Side-chain preferences of a minibinder against a SlyX homolog

The target was the Protein SlyX homolog from Pseudomonadota. Its binding site was an extended helical surface on which aliphatic side chains and a methionine lay among glutamines and charged residues.

Target sequence: MEEKLIELETKFSYQEDLLTDLNAIVARQQRQLDELISEMSGIKEQLQNAVERGPAGGQAEQVEKPPHY

Starting sequence of the 93-residue minibinder: SGAEEEERRQRRRQARRMAKVVRQLIEDSEEVIELVRRGGGLPPDYARQLEKILKALRKILAEVPEYPENDEVRELLEEVIRLFEEVLGINDD

In silico complex, binder last:
């Protein structure tokens, strides 16, 4: 009887540790996604500026690399 | 139990927040695809940046905890990954 109670308490503690780890994983993933949103927003803005500035011949003046067309 | 219900509620809130962010990435990816098609291609520096993001998205998908509340998040991540693969494939054409 007492041995079964100790076993249950041990399994409960182990499950609590697993849930804490899973919550930490999700929190990290949310931060990673927030960073990716910011990076994507910057890329989108830069591409939009390049398209508005010069669609003639498909030349992108940016970083001094003309596109191969 | 109340603790179990609170845990499920927290998992649902986290999944909804992640899904919202991934939906925004999908919308941005669709806009980038259109910009690339209008502009005649994807400059190499931007292709490298998108490849880094794609790699990060694949890692996130692989590590998403496997419980039902995350089913939609997984589907949305697969969708945005397909969009990134599409935009990176435009340079091959």
């Amino acid at each position: 009887m007492e041995e079964k109670l100790i076993e249950l308490e041990t399994k409960f503690s182990y499950q609590e540790d697993l849930l804490t780890d899973l919550n930490a994983i999700v929190a990290r993933q949310q931060r990673q996604l927030d960073e990716l949103i910011s990076e994507m927003s910057g890329i989108k803005e830069q591409l939009q500026n390049a398209v508005e500035r010069g669609p003639a011949g498909g030349q992108a003046e940016q970083v001094e690399k003309p596109p191969h067309y | 139990s109340g603790a179990e219900e609170e845990e499920r509620r927290q998992r649902r809130r986290q999944a909804r927040r992640m899904a919202k962010v991934v939906r925004q990435l999908i919308e941005d990816s669709e806009e980038v695809i259109e910009l690339v098609r209008r502009g005649g291609g994807l400059p190499p520096d931007y292709a490298r940046q998108l490849e880094k993001i794609l790699k990060a998205l694949r890692k996130i998908l692989a590590e998403v905890p496997e419980y039902p509340e995350n089913d939609e998040v997984r589907e949305l991540l697969e969708e945005v990954i397909r969009l990134f693969e599409e935009v990176l494939g435009i340079n091959d054409d």

The binder met this surface mainly through its first two helices. Each variant was made from, and compared with, the best design up to that point, termed the parent sequence. All structures and changes in binding were computational predictions, and none was checked by measurement. Target residues are identified as such throughout, and all others belong to the binder.

1. When L42I+Y67W was made in the starting binder, predicted binding went down. Both positions lay in loops at the margins of the interface, where L42 had grazed target L47 and Y67 had grazed target V26. The variant could not be placed reliably on the target, so its contacts offered no explanation, and the loss could not be assigned to either edit alone. Neither was carried forward.

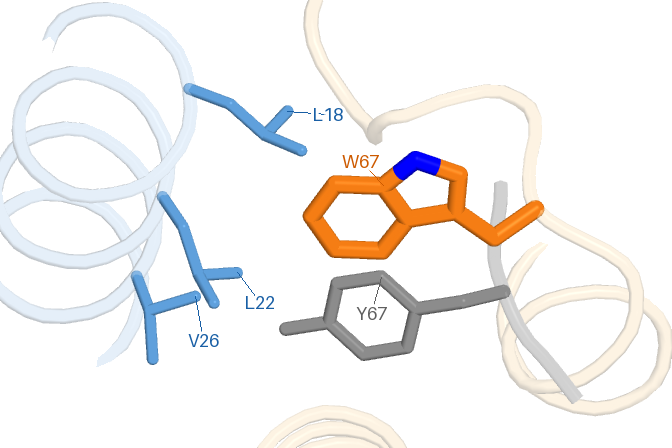
The Y67W edit is shown near target L18, L22 and V26, with the old side chain in gray, the new one in orange and target residues in blue. The close-ups each come from a single predicted structure, whose polar contacts are dashed; a bond that most other predictions lack is treated as absent in the text.

2. For V21R, the predicted affinity was a large improvement over the parent sequence. In helix 1, valine had rested against target L33 and I37. Arginine preserved those contacts, extended to target Q30 and D34, and formed a salt bridge with the aspartate. Elsewhere, M18 gained packing against target Q30, and L35 against target V51. Arginine probably suited this position because its aliphatic stem could cover the hydrophobic patch while its charged tip reached the acid beside it. V21R entered the parent sequence.

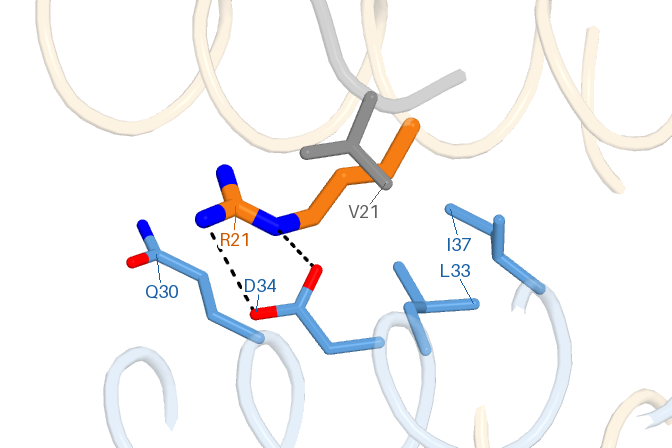
The V21R edit is shown with target Q30, L33, D34 and I37.

3. Put simply, E63Q left the modelled binder holding the target about as tightly as before. E63, in helix 2, had formed a salt bridge with target R28 and a backbone hydrogen bond with target Q29; glutamine kept only the latter. At the other end of the site, R38 replaced L35 against target V51. The ion pair appeared to contribute little, as is common for charges exposed to water. The edit was not retained.

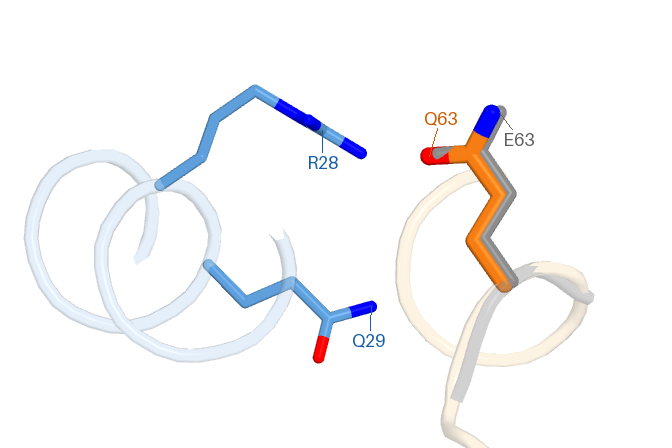
The E63Q edit is shown with target R28 and Q29, with the old binder superimposed on the new pose.

4. Predicted engagement of the target fell sharply with L25F. L25 sat in helix 1 at the middle of the interface, against target L36, I37 and M40. With phenylalanine there, no dependable bound arrangement emerged. A rigid aromatic ring may have been too bulky for the space that leucine filled, although there were no new contacts against which to check this. The parent sequence kept L25.

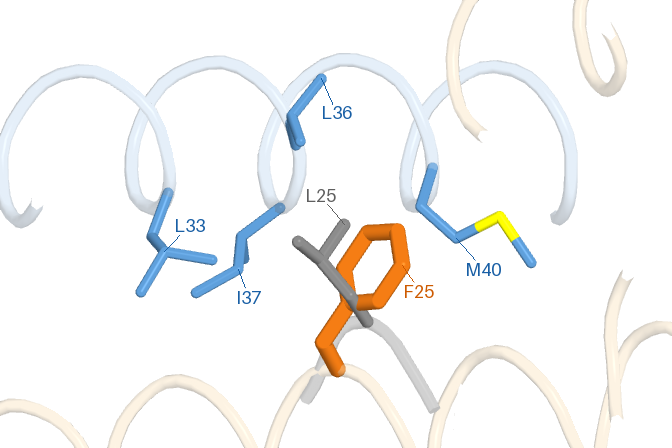
The L25F edit is shown with target L33, L36, I37 and M40.

5. I53K+E63Q probably made little difference to binding, according to the prediction. In helix 2, I53 had touched target L36, whereas lysine lay along target L36, E39, M40 and I43 and formed a salt bridge with the glutamate. However, Q63 again gave up the ion pair with target R28 while keeping the backbone bond to target Q29, and L50 lost contact with target I43. Since E63Q alone had been neutral, the added contacts of lysine seemed to bring no net benefit. Both edits were set aside.

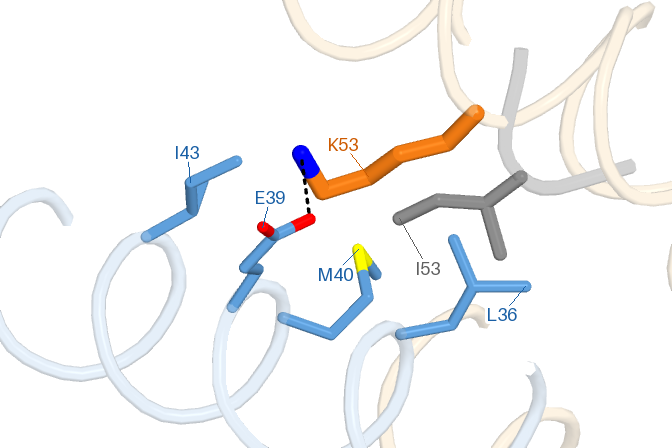
The I53K edit is shown with target L36, E39, M40 and I43.

6. In models of the complex, the R21I variant bound far less favorably than the parent sequence. Isoleucine still touched target L33 and I37, but lost the packing against target Q30 and D34 together with the salt bridge. Its contacts thus matched those of the original valine. This suggested that a slightly larger hydrophobic group could not substitute for the reach and charge of arginine, which was kept.

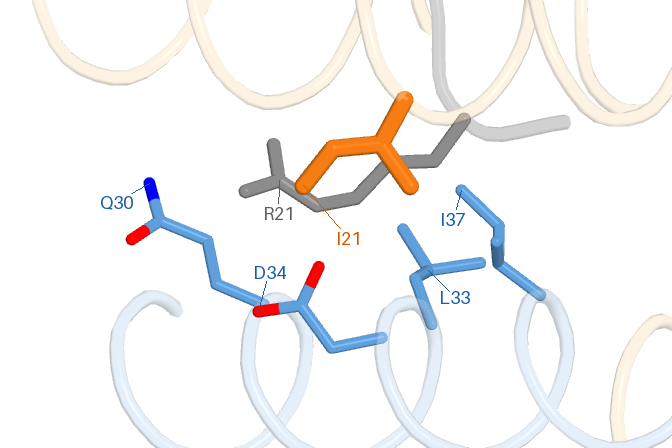
The R21I edit is shown with target Q30, L33, D34 and I37.

7. When E7R was introduced, predicted binding stayed about where it was. E7, early in helix 1, had made no persistent contact with the target, while arginine reached target L19. That residue lay just beyond the main site, and contact there from a flexible side chain was apparently worth little. The parent sequence was unchanged.

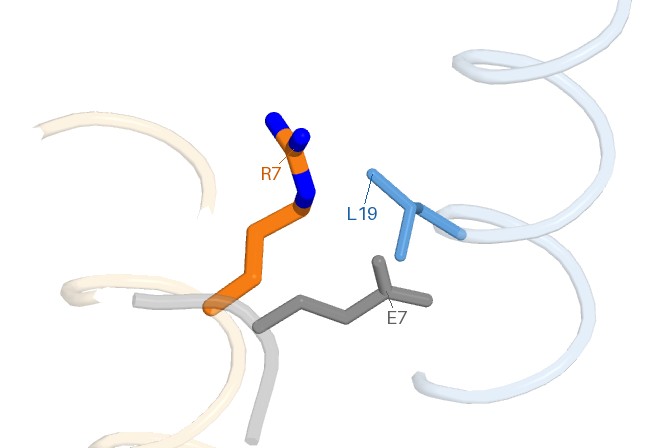
The E7R edit is shown with target L19.

8. For E7Q, the computed affinity showed no real departure from the parent sequence. Like glutamate, glutamine found no lasting partner on the target, and the distant contact between L35 and target V51 lapsed. Acidic, basic and neutral side chains had now performed alike, implying that charge at position 7 mattered little. E7 remained.

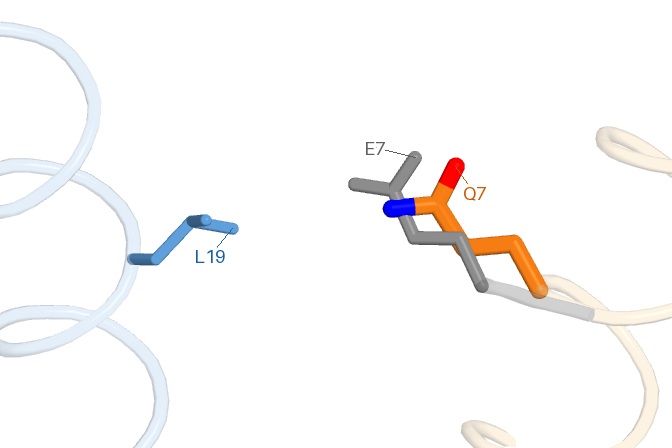
The E7Q edit is shown with target L19.

9. In plain terms, L25V was predicted to make the binder hold the target much less tightly. Leucine had spanned target L36, I37 and M40, but the shorter valine reached only target I37. L35 also lost its contact with target V51. Valine probably left the hydrophobic center underfilled, and its branched β-carbon is less suited to a helix. Taken with L25F, the result pointed to a requirement for size and shape as well as hydrophobicity. The edit was rejected.

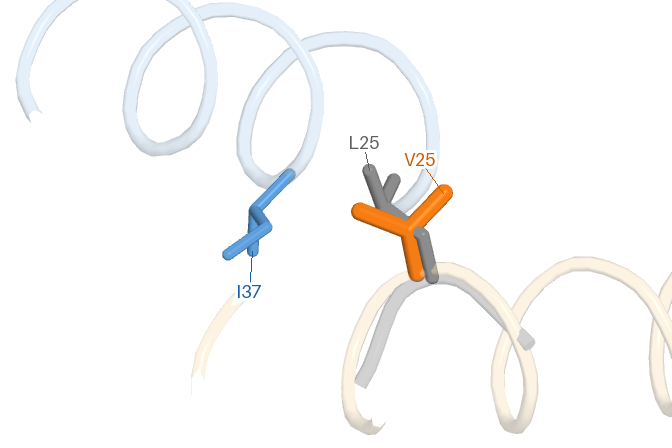
The L25V edit is shown with target I37, with the old binder superimposed on the new pose.

10. Modelled engagement of the target strengthened with G39L. Glycine, at the end of helix 1, had only brushed target V51. Leucine settled against target A50 and V51, and the neighboring R38 also came to rest on target V51. The gain plausibly came from covering a small nonpolar patch at this end of the site, perhaps aided by the greater helix propensity of leucine. G39L joined V21R in the parent sequence.

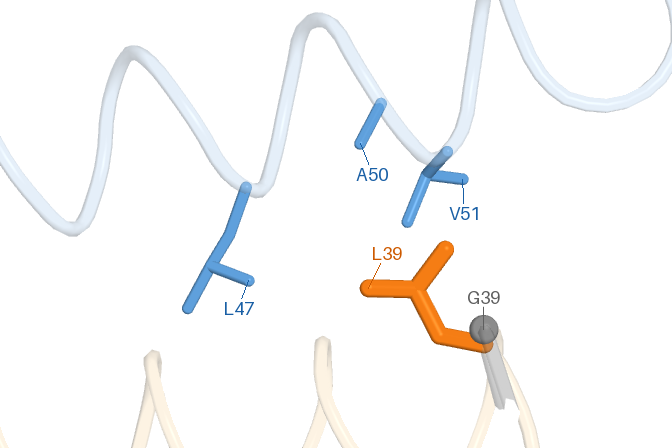
The G39L edit is shown with target L47, A50 and V51.

11. Y46S probably had little effect on binding, as computed. The tyrosine in helix 2 had lain against target Q46 and L47, whereas serine made only glancing contact with these and with target I43. P43 gained contact with target L47 and I53 with target E39, while V32 parted from target M40 and L35 from target V51. The aromatic ring therefore seemed dispensable, possibly because the surrounding packing adjusted. The edit was not adopted.

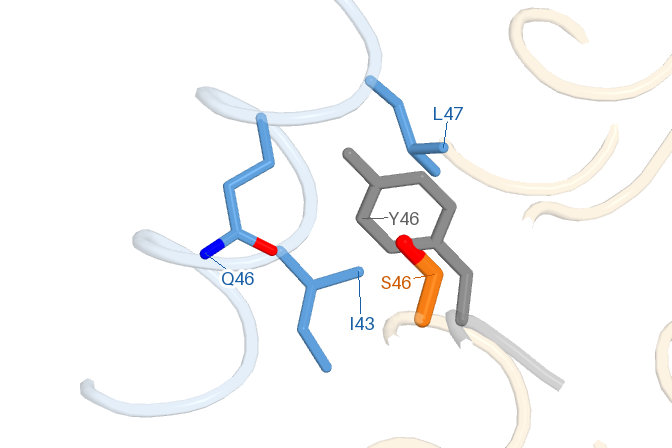
The Y46S edit is shown with target I43, Q46 and L47.

12. In the computed complex, the Y46I+N70F variant bound more favorably than the parent sequence. Isoleucine kept the tyrosine's contact with target L47 but not that with target Q46. In the loop after helix 2, N70 had lacked a stable partner, whereas phenylalanine lay against target V26. R11 also gained contact with target L22 and V36 with target L47, while M18 lost target L33. Each edit placed a nonpolar side chain against an aliphatic target residue, so either or both could have helped, but neither was tested alone. Both were carried forward.

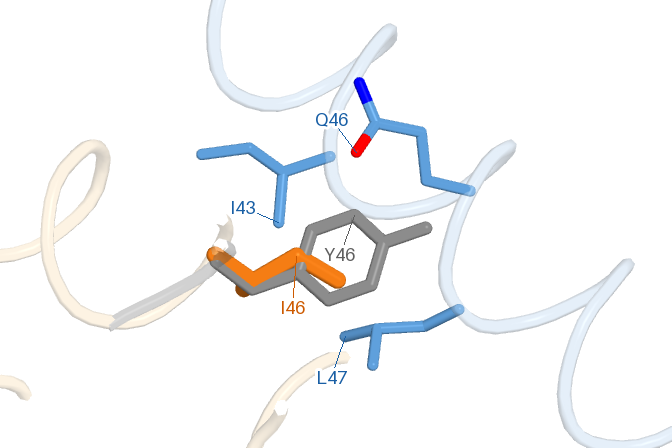
The Y46I edit is shown with target I43, Q46 and L47, with the old binder superimposed on the new pose.

13. When R21N+L50F was made, predicted binding declined. Asparagine stayed against target L33 and I37 and hydrogen-bonded to target Q30 and D34, but the salt bridge was gone. In helix 2, phenylalanine touched target I43 just as L50 had, and elsewhere V32 gained contact with target K44. A neutral amide being a poor replacement for arginine would agree with the earlier variants at position 21, although a cost from L50F could not be excluded. Neither edit was kept.

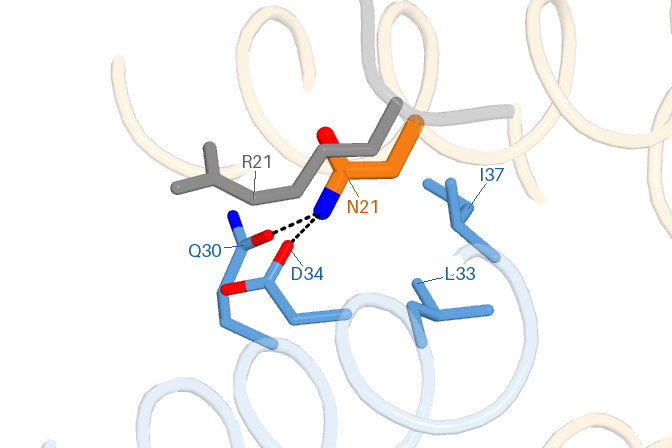
The R21N edit is shown with target Q30, L33, D34 and I37.

14. For L39V, the expected affinity was about level with that of the parent sequence. Leucine had covered target A50 and V51, while valine touched only the alanine. Since leucine had outperformed glycine, a modest nonpolar side chain seemed sufficient here, without direct contact to target V51. This tolerance contrasted with the same substitution at position 25. L39 stayed in place.

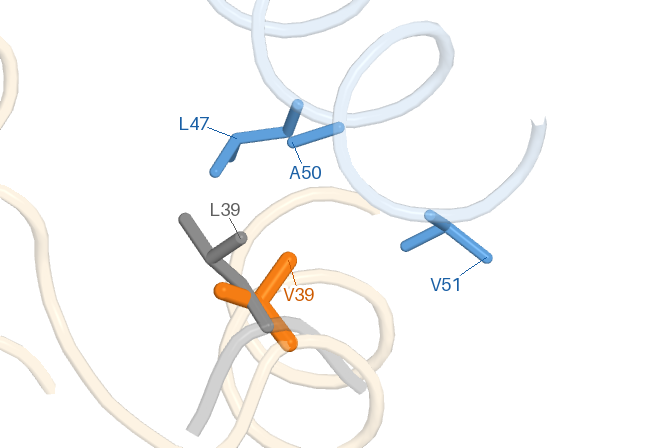
The L39V edit is shown with target L47, A50 and V51.

15. In short, E63S was predicted to leave the binder's grip much as it was. Serine lost the salt bridge with target R28, kept the backbone hydrogen bond with target Q29 and added a further hydrogen bond to that glutamine. Meanwhile, I60 lost its own backbone bond to target Q29. These changes may have offset one another, and the ion pair again appeared unnecessary. The parent sequence retained E63.

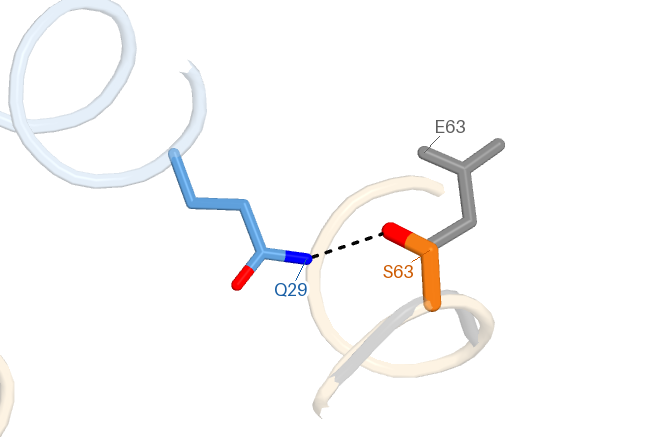
The E63S edit is shown with target Q29, with the old binder superimposed on the new pose.

16. Computed engagement of the target persisted essentially unchanged with Q24R. At this helix 1 position, glutamine and arginine both leaned on target I37, presumably through their methylene groups. Unlike R21, the new arginine formed no salt bridge, which may explain why its charge added nothing. The edit was not taken up.

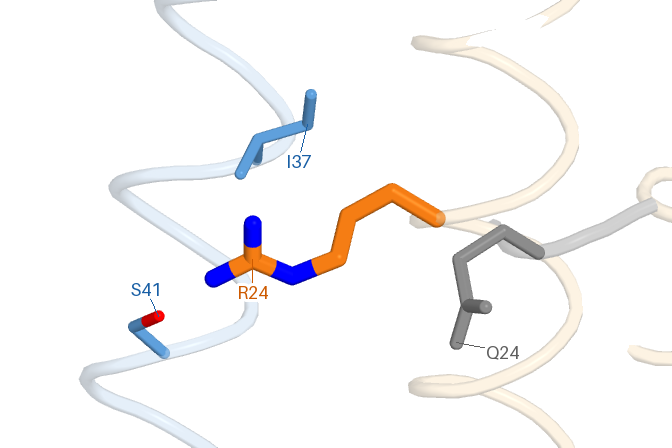
The Q24R edit is shown with target I37 and S41.

The best design overall was variant 12, which carried V21R+G39L+Y46I+N70F. It was predicted to bind far better than the starting sequence, and its interface was modelled with confidence.

Final sequence: SGAEEEERRQRRRQARRMAKRVRQLIEDSEEVIELVRRLGGLPPDIARQLEKILKALRKILAEVPEYPEFDEVRELLEEVIRLFEEVLGINDD

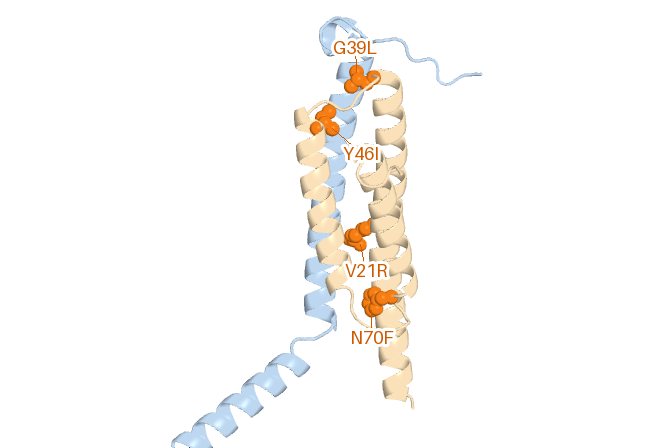
The whole final complex is shown with the target in pale blue, the binder in pale orange and the side chains that differ from the start as orange spheres.

Overall, the predictions favored a binder that fitted the target's hydrophobic stripe closely. Of the positions varied, 21 and 25 mattered most: arginine at 21 lay across target L33 and I37 and paired with target D34, while leucine at 25 fitted against target L36, I37 and M40. Around them, I53, A56, L57 and I60 supplied further packing, and D28 and E31 paired with target K44, although of these only I53 was varied. Toward the ends of the site, the models preferred leucine or valine at 39, and isoleucine at 46 together with phenylalanine at 70. The substitutions tried at 7, 24, 53 and 63 offered no predicted advantage, even when they added contacts. The changes to avoid, by these predictions, were valine or isoleucine at 21, valine or phenylalanine at 25, a return to glycine at 39, and the combinations L42I+Y67W and R21N+L50F.